# Mutating a nanobody against peptide-methionine (S)-S-oxide reductase

Target, peptide-methionine (S)-S-oxide reductase from Bacillales: MEKAIFGASEFFSQEAFVTGFRGIENVRRGQLKGTNIEIVEIWFDPWKVSYEEVVNLFFDLHDPTATKGQTIKNQSFIFFTDHIQLTKAKQKKKELKHLVKNEVITDIIPVERYIDRLKESRLIS

Starting nanobody, numbered sequentially along the chain: EVQLVESGGGLVQPGGSLTLSCAASGSTSGIRITAWYRQAPGKKRELVAGILKSGLTAYMDSVKGRFTISRDNAKNSVYLQMNSLRAEDTAVYYCAAKEIRGGGDGGNKVYWGQGTLVTVSS

A model of the two together, with the target as the first chain:
């Protein structure tokens, strides 16, 4: 099993899309304290679904963009657990930037930087 | 704006099959998710199946192996093939399309069809 961790200010994580996808075994949800950011922890079988496909799911379930020159109101986070996830997340973000007209604002952050806050946000699952 | 029109509902015997269609029109390029929901009398509306723009699909447990969602991009249409129908599948089926707007100028938007009735009865 591999774990993927995301955050977004608007997120359709309550839909069965997350729990119903082939290879997704468990989903834990929380809210980052002091914010409207929903945190989602997705456990998946990498032999059935790739990390890249899980990142695509994340991009399909919220708005990862902002209009250039305007105050950014959406928040979008990928919390990577290792260098392989970092490399893949950067590539998927780059691919998305070529597909949309607006700026892709997703921040790609090491999970270690936020681990205590992420544990608190996972109390609701 | 997106308009959704469902069709294909009807009366069918247990064990029978139906194909539901959801035709989308209007500004559909921002649609990321198309899904079928159903609502039986006295029950909450529940997600039945969905398809993402990427082609990934999801199903509720009670319909896995019996229902198949598919998409024809040339026709802007999503289909729900329903096989081995049971009395508990009786409901009004709704198509929903979820738009992800770029630029942070509004939240996600959900468009609904008006529904098509499926009755499974002897």
């Amino acid at each position: 099993m591999e774990k993927a961790i995301f955050g977004a200010s608007e997120f359709f994580s309550q839909e069965a899309f997350v729990t119903g996808f082939r290879g997704i075994e468990n989903v834990r949800r929380g809210q980052l304290k002091g914010t409207n950011i929903e945190i989602v922890e997705i456990w998946f079988d990498p032999w059935k679904v790739s990390y890249e496909e899980v990142v695509n799911l994340f991009f399909d379930l919220h708005d990862p963009t902002a209009t250039k020159g305007q105050t950014i109101k959406n928040q979008s986070f990928i919390f990577f657990t290792d260098h392989i996830q970092l490399t893949k997340a950067k590539q998927k973000k780059k691919e998305l930037k070529h597909l949309v007209k607006n700026e892709v604002i997703t921040d790609i952050i090491p999970v270690e930087r936020y681990i205590d806050r992420l544990k608190e946000s996972r109390l609701i699952s | 704006e997106v308009q959704l029109v469902e069709s294909g509902g009807g009366l069918v015997q247990p064990g029978g099959s139906l194909t539901l269609s959801c035709a989308a029109s209007g500004s559909t390029s921002g649609i990321r998710i198309t899904a079928w929901y159903r609502q039986a009398p006295g029950k909450k509306r529940e997600l039945v199946a969905g398809i993402l723009k990427s082609g990934l699909t999801a199903y509720m447990d009670s319909v896995k192996g019996r229902f198949t969602i598919s998409r024809d991009n040339a026709k802007n249409s999503v289909y729900l093939q329903m096989n081995s129908l049971r009395a508990e599948d009786t409901a009004v089926y709704y198509c929903a399309a979820k738009e992800i707007r770029g630029g942070g100028d509004g939240g996600n938007k959900v468009y609904w069809g008006q529904g098509t009735l499926v009755t499974v009865s002897s």

All structures and binding outcomes here were predicted by computer, not measured.

## Trial 1: Ile33→Ala, Ser54→Tyr, Gly102→Leu

Ile33→Ala, Ser54→Tyr and Gly102→Leu altered the binder's CDR1, CDR2 and CDR3 loops, respectively. The starting design had no reliable placement on the target, so the old residues had no assignable contacts. The predicted effect was negative. Placement stayed uncertain, leaving no structural explanation. The starting design remained the parent, the best design so far and the basis for the next trial.

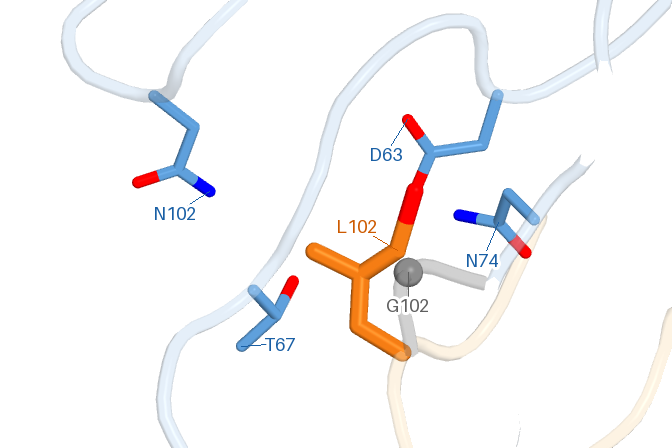
Gly102→Leu near target Asp63, Thr67, Asn74 and Asn102, with the old binder overlaid on the new pose (old side chain gray, new orange, target residues blue). Only one of the repeated predictions is pictured each time, with dashes for its possible hydrogen bonds; only those that persist from model to model count as bonds in the text.

## Trial 2: Gly104→Thr

Gly104→Thr added a small polar side chain to CDR3, where no contacts were defined. The predicted effect was neutral. No credible pose emerged, and the mutation was dropped.

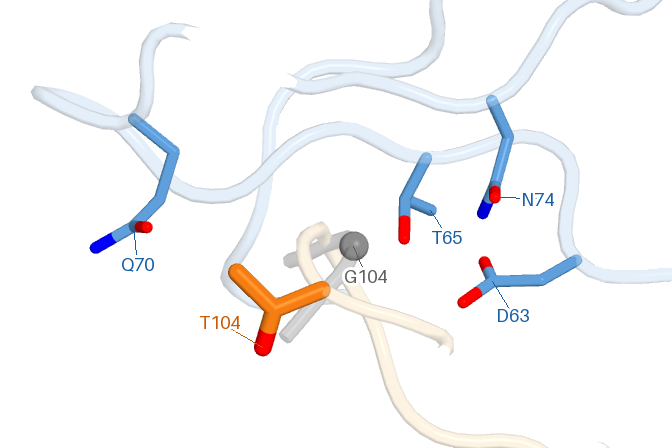
Gly104→Thr near target Asp63, Thr65, Gln70 and Asn74.

## Trial 3: Gly103→Arg

Gly103→Arg replaced the neighboring glycine, likewise unplaced, with a long, charged residue. This proved neutral in the prediction. The binder still found no definite site, and the parent stayed.

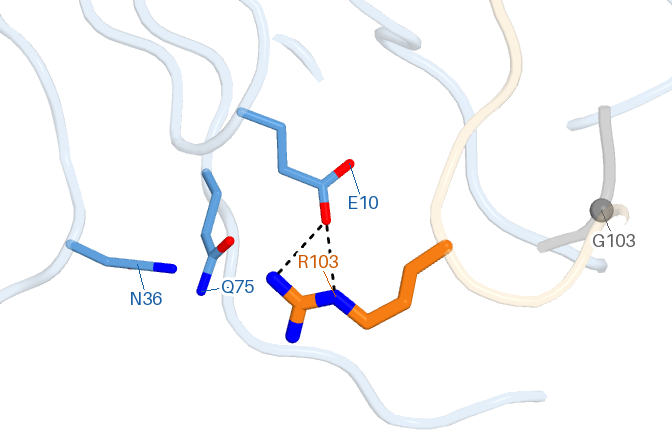
Gly103→Arg, overlaid in the new pose, near target Glu10, Asn36 and Gln75.

## Trial 4: Leu56→Arg, Gly103→Ile, Asp105→Ser

Leu56→Arg in CDR2 came with Gly103→Ile and Asp105→Ser in CDR3, all at positions without established partners. The predicted effect was strongly positive, and this design became the parent.

The binder now had a defined pose. Its Arg56 lay against target Phe21 and Asn56 and formed a salt bridge with Asp60. Binder Ile103 nestled among target Pro64, Ile72, Gln75 and Ile105, with a main-chain hydrogen bond to Thr65, while binder Ser105 made no lasting contact. Charge pairing and hydrophobic burial probably helped, but this trial alone could not divide the credit.

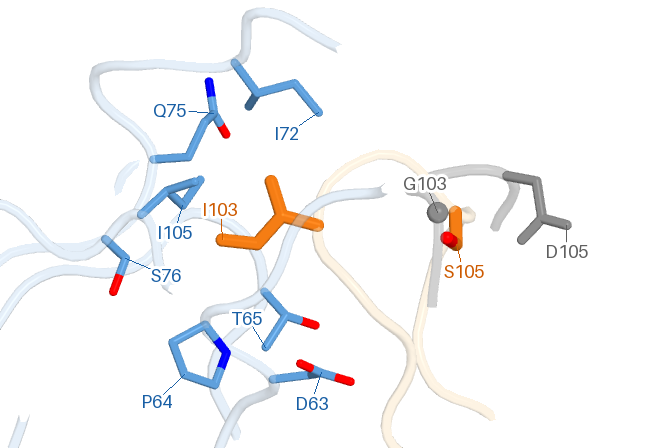
Gly103→Ile and Asp105→Ser, overlaid in the new pose, near target Pro64, Thr65, Ile72, Gln75 and Ile105.

## Trial 5: Arg56→Phe

Arg56→Phe replaced the CDR2 residue touching target Phe21, Asn56 and Asp60. The predicted effect was negative, so arginine stayed. The ring met target Phe21, Glu53 and Leu57 but could form no salt bridge. Binder Ser54 gained a backbone hydrogen bond to target Asp60, while bonds from binder Arg32 and Tyr59 to target His62 and Gly20 disappeared. Aromatic packing apparently could not replace the charge pair.

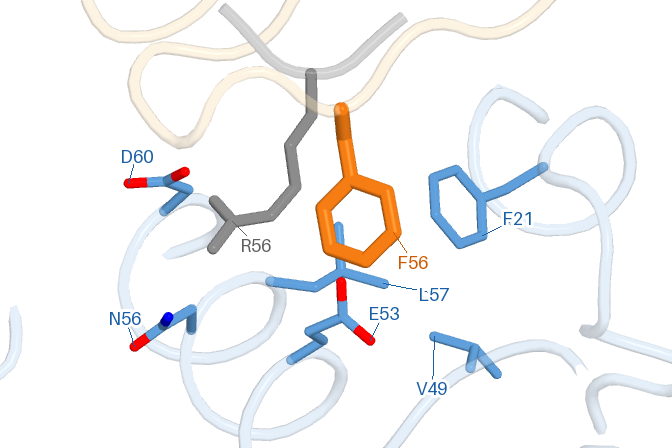
Arg56→Phe near target Phe21, Glu53, Asn56, Leu57 and Asp60.

## Trial 6: Ile103→Leu

Ile103→Leu moved the branch point of the side chain lying among target Pro64, Ile72, Gln75 and Ile105. Its predicted effect was negative, and it was discarded. Leucine instead touched target Ser9, and its backbone bonded to target Asn74. Since the two residues are similarly hydrophobic, shape probably mattered.

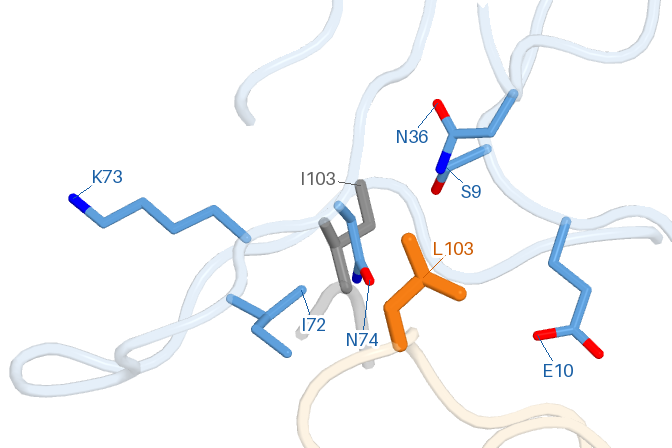
Ile103→Leu, overlaid in the new pose, near target Ser9, Ile72 and Asn74.

## Trial 7: Ile103→Gly

Ile103→Gly removed the side chain from that same patch, restoring the starting residue. The reversion had a negative predicted effect. Glycine only grazed target Asn102, and binder Arg56 lost contact with target Asn56. This isolated a contribution from the isoleucine, probably as a hydrophobic anchor, and it was retained.

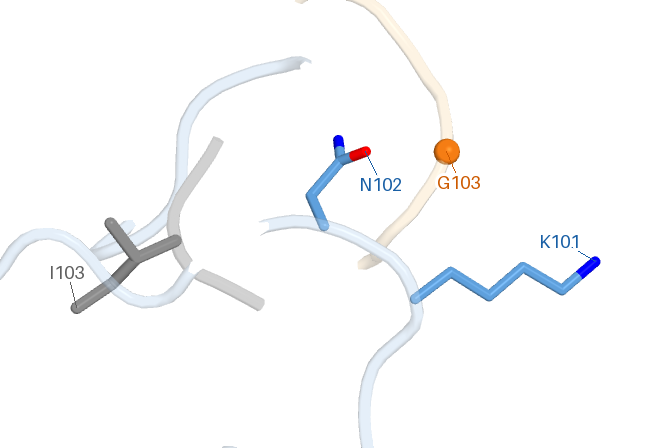
Ile103→Gly, overlaid in the new pose, near target Lys101 and Asn102.

## Trial 8: Ile100→Asn

Ile100→Asn put a polar amide in CDR3 where isoleucine had rested on target Leu61, His62 and Asp63. The predicted effect was negative, leaving the parent unchanged. Asparagine kept only Asp63. Binder Arg56 also parted from target Asn56, and binder Tyr59 lost its bond to target Gly20. Although partly polar, this surface seemed to prefer a nonpolar partner.

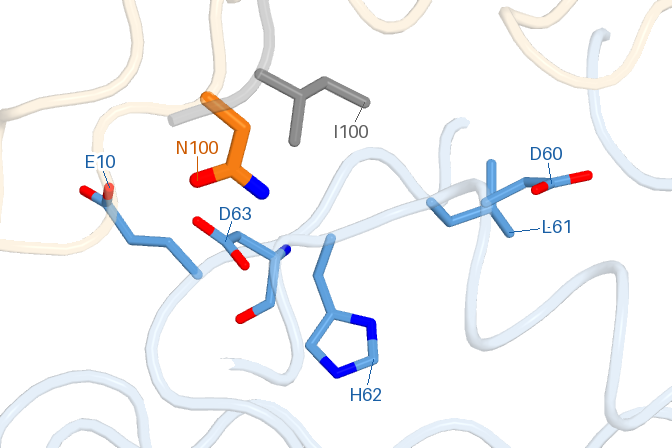
Ile100→Asn near target Leu61, His62 and Asp63.

## Trial 9: Gly102→Lys

Gly102→Lys lengthened a CDR3 residue that had only brushed target Glu10, Asp63 and Thr65. The predicted effect was positive, and lysine joined the parent. It lay along target Asp63 and hydrogen-bonded to the backbone of Ala66, while binder Ile103 gained a main-chain bond to target Asp63. Lysine's reach and charge probably suited this acidic neighborhood, though no salt bridge appeared.

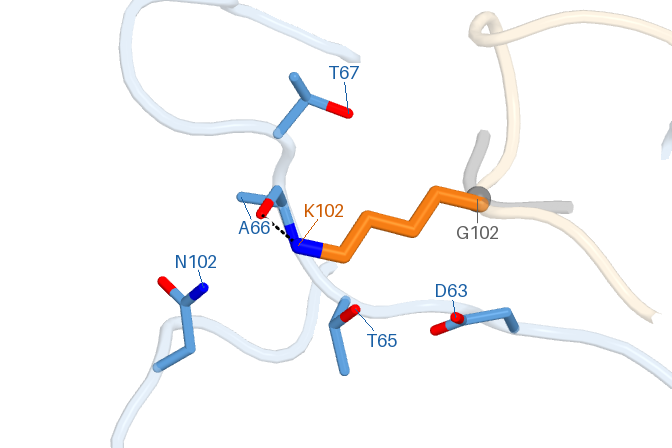
Gly102→Lys near target Asp63, Thr65 and Ala66.

## Trial 10: Ile33→Val, Leu52→Val, Gly104→Ala

Ile33→Val shortened a CDR1 residue touching target Phe17, and Leu52→Val a CDR2 residue touching target Phe17, Phe21 and Asp60. Gly104→Ala changed a CDR3 residue whose backbone bonded to target Glu10. Together they had a negative predicted effect, and none was kept.

Both valines retained their partners, and Val33 added target Phe12. Ala104 traded the Glu10 bond for contact with target Gln70. Binder Lys102 gained a salt bridge to target Asp63, but the hydrogen bonds acquired in trial 9 vanished. CDR3 may have been displaced, although no single mutation could be blamed.

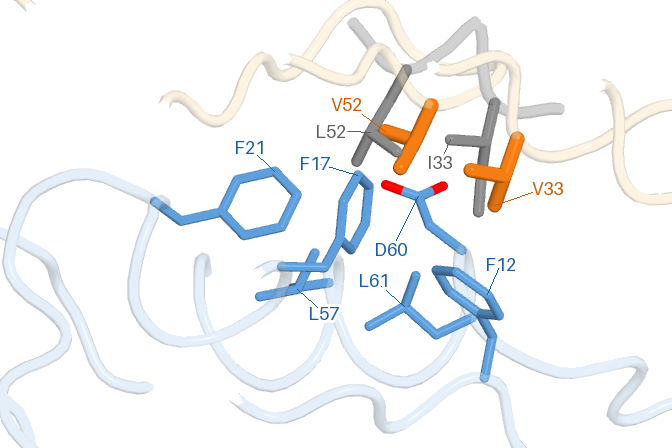
Leu52→Val and Ile33→Val near target Phe12, Phe17, Phe21 and Asp60.

## Trial 11: Ser105→Gly

Ser105→Gly removed a CDR3 side chain with no persistent target contact. The predicted effect was strongly negative, and serine stayed. Glycine found no partner either. Binder Ile103 picked up target Ile72, but the bonds from binder Lys102 and Ile103 to target Ala66 and Asp63 were lost. Extra backbone flexibility may have loosened the loop.

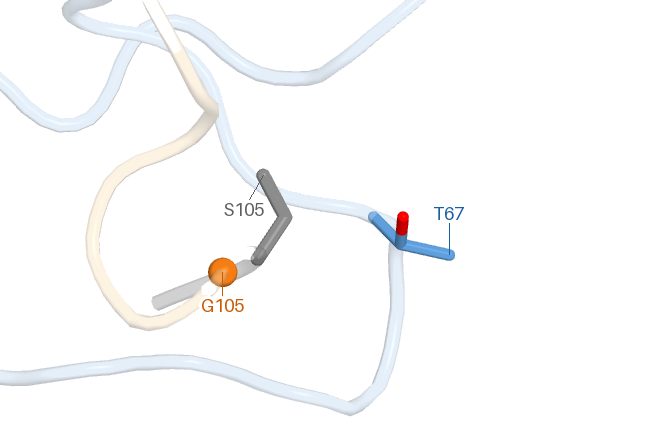
Ser105→Gly near target Thr67.

## Trial 12: Ser54→Asp

Ser54→Asp replaced a CDR2 serine hydrogen-bonded to target Asp60. A strongly negative predicted effect ruled it out. The new carboxylate sat close to that of Asp60, making repulsion the likely cause. Binder Leu52 lost contact with that aspartate, and binder Arg32 and Lys102 lost bonds to the target backbone at Phe59 and Ala66.

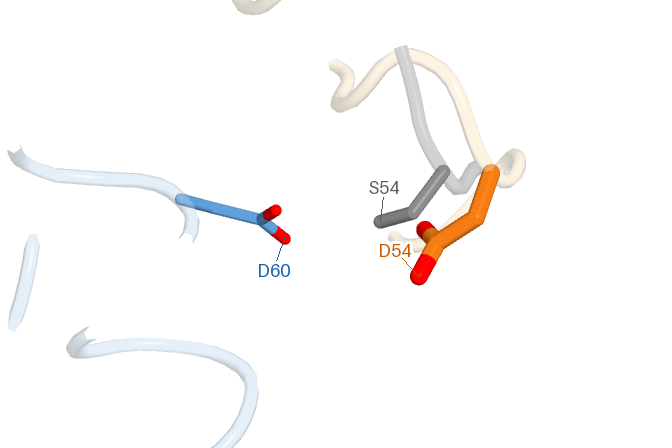
Ser54→Asp beside target Asp60.

## Trial 13: Glu99→Ala

Glu99→Ala removed a CDR3 charge that had no stable partner on the target. The predicted effect was strongly negative, so glutamate remained. Alanine was equally unengaged, and direct contacts did not explain the result. Farther along, the bonds gained in trial 9 disappeared, and binder Ile103 exchanged target Gln75 for Asn74. Glutamate may have supported the loop's shape.

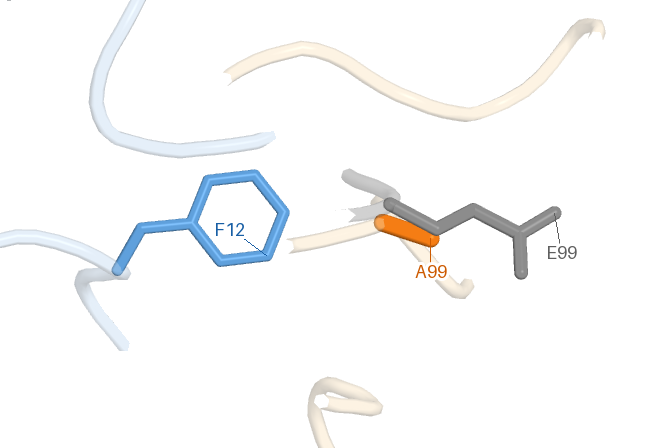
Glu99→Ala near target Phe12.

## Trial 14: Thr57→Tyr, Ile100→Asn, Ser105→Asn

Thr57→Tyr enlarged a CDR2 residue that skimmed target Gly20 and Phe21. Ile100→Asn replaced a residue resting on target His62 and Asp63, and Ser105→Asn one without lasting contacts. The combined predicted effect was strongly negative, and the parent stood. The binder no longer had a reliable pose. Asn100 had been unfavorable alone in an earlier parent, but its share here was unknown.

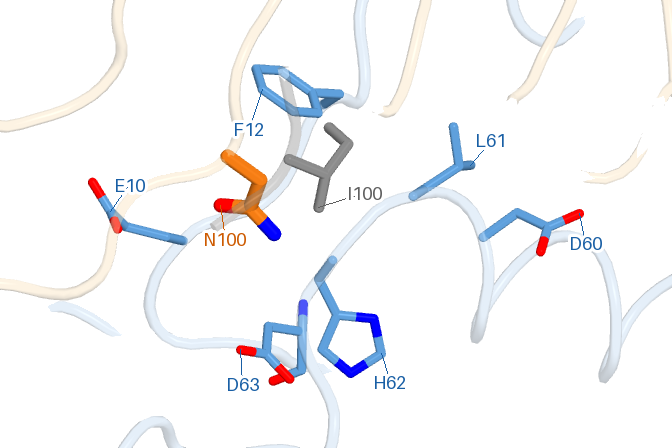
Ile100→Asn near target Leu61, His62 and Asp63.

## Trial 15: Lys98→Phe, Gly107→Lys, Val110→Asp

Lys98→Phe, Gly107→Lys and Val110→Asp all fell in CDR3. Of the old residues, only Lys98 consistently touched the target, at Phe12. The predicted effect was positive, and all three were carried forward.

Binder Phe98 stayed against target Phe12, Lys107 lightly touched target Glu10, and Asp110 had no regular partner. Binder Arg32 gained a salt bridge to target Asp63, and framework Tyr37 a hydrogen bond to target Gln14. Aromatic pairing was a plausible contributor, but no mutation was tested alone.

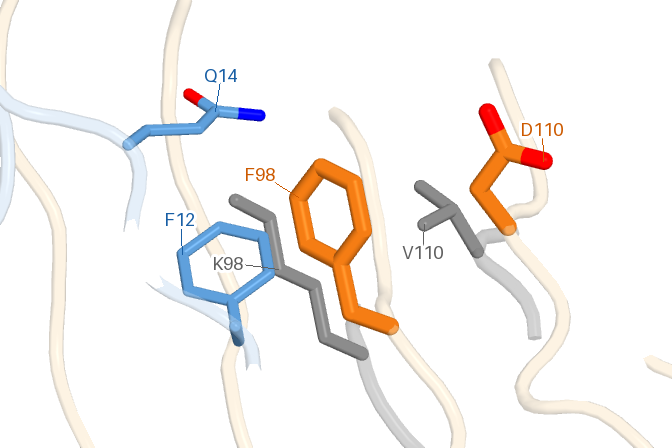
Lys98→Phe and Val110→Asp with target Phe12 and Gln14.

## Trial 16: Ile31→Val

Ile31→Val trimmed a CDR1 residue with no sustained target contact. The predicted effect was neutral, and the parent was kept. Binder Arg32 and Ile103 gained packing against target Asp63 and Pro64, respectively, but valine itself stayed off the interface, which probably explained the tolerance.

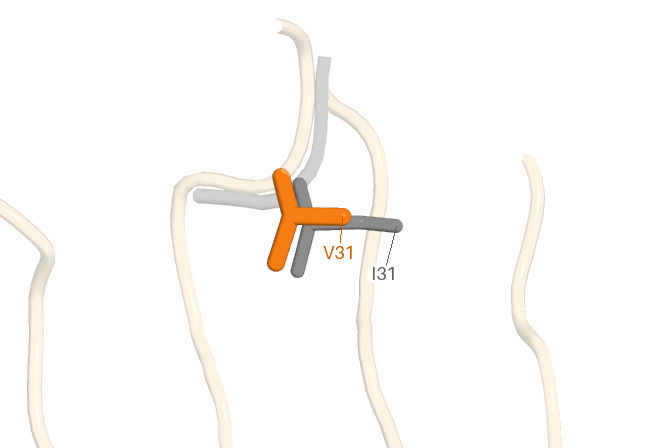
Ile31→Val, with no target residue close enough to draw.

## The final design and what the target wants

The best design came from trial 15, with predicted binding far better than at the start. It carried Leu56→Arg, Lys98→Phe, Gly102→Lys, Gly103→Ile, Asp105→Ser, Gly107→Lys and Val110→Asp.

Final nanobody: EVQLVESGGGLVQPGGSLTLSCAASGSTSGIRITAWYRQAPGKKRELVAGILKSGRTAYMDSVKGRFTISRDNAKNSVYLQMNSLRAEDTAVYYCAAFEIRKIGSGKNKDYWGQGTLVTVSS

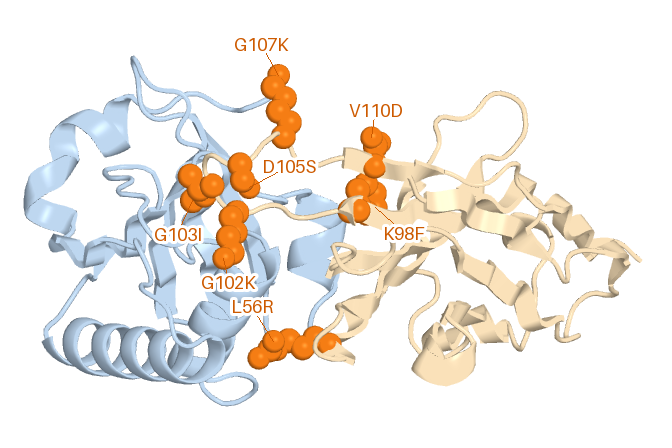
The final complex, with the target pale blue, the binder pale orange and side chains that differ from the start as orange spheres.

The predictions favored nonpolar cover for target Phe12, Phe17 and Phe21, supplied by binder Ile33, Leu47, Leu52, Ala58 and Phe98. Around target Asp60 and Asp63, they favored positive charges and hydrogen-bond donors: binder Arg32, Ser54, Arg56 and Lys102. CDR3 fared best with isoleucine at 100 and 103, while binder Tyr37 and the backbone of Tyr59 added hydrogen bonds.

In the binder, the predictions argued against an acid at 54, losing the charge at 56, a polar amide at 100, and reshaping or removing the side chain at 103. They also favored keeping Glu99 and Ser105, which mattered greatly despite making no lasting contact with the target.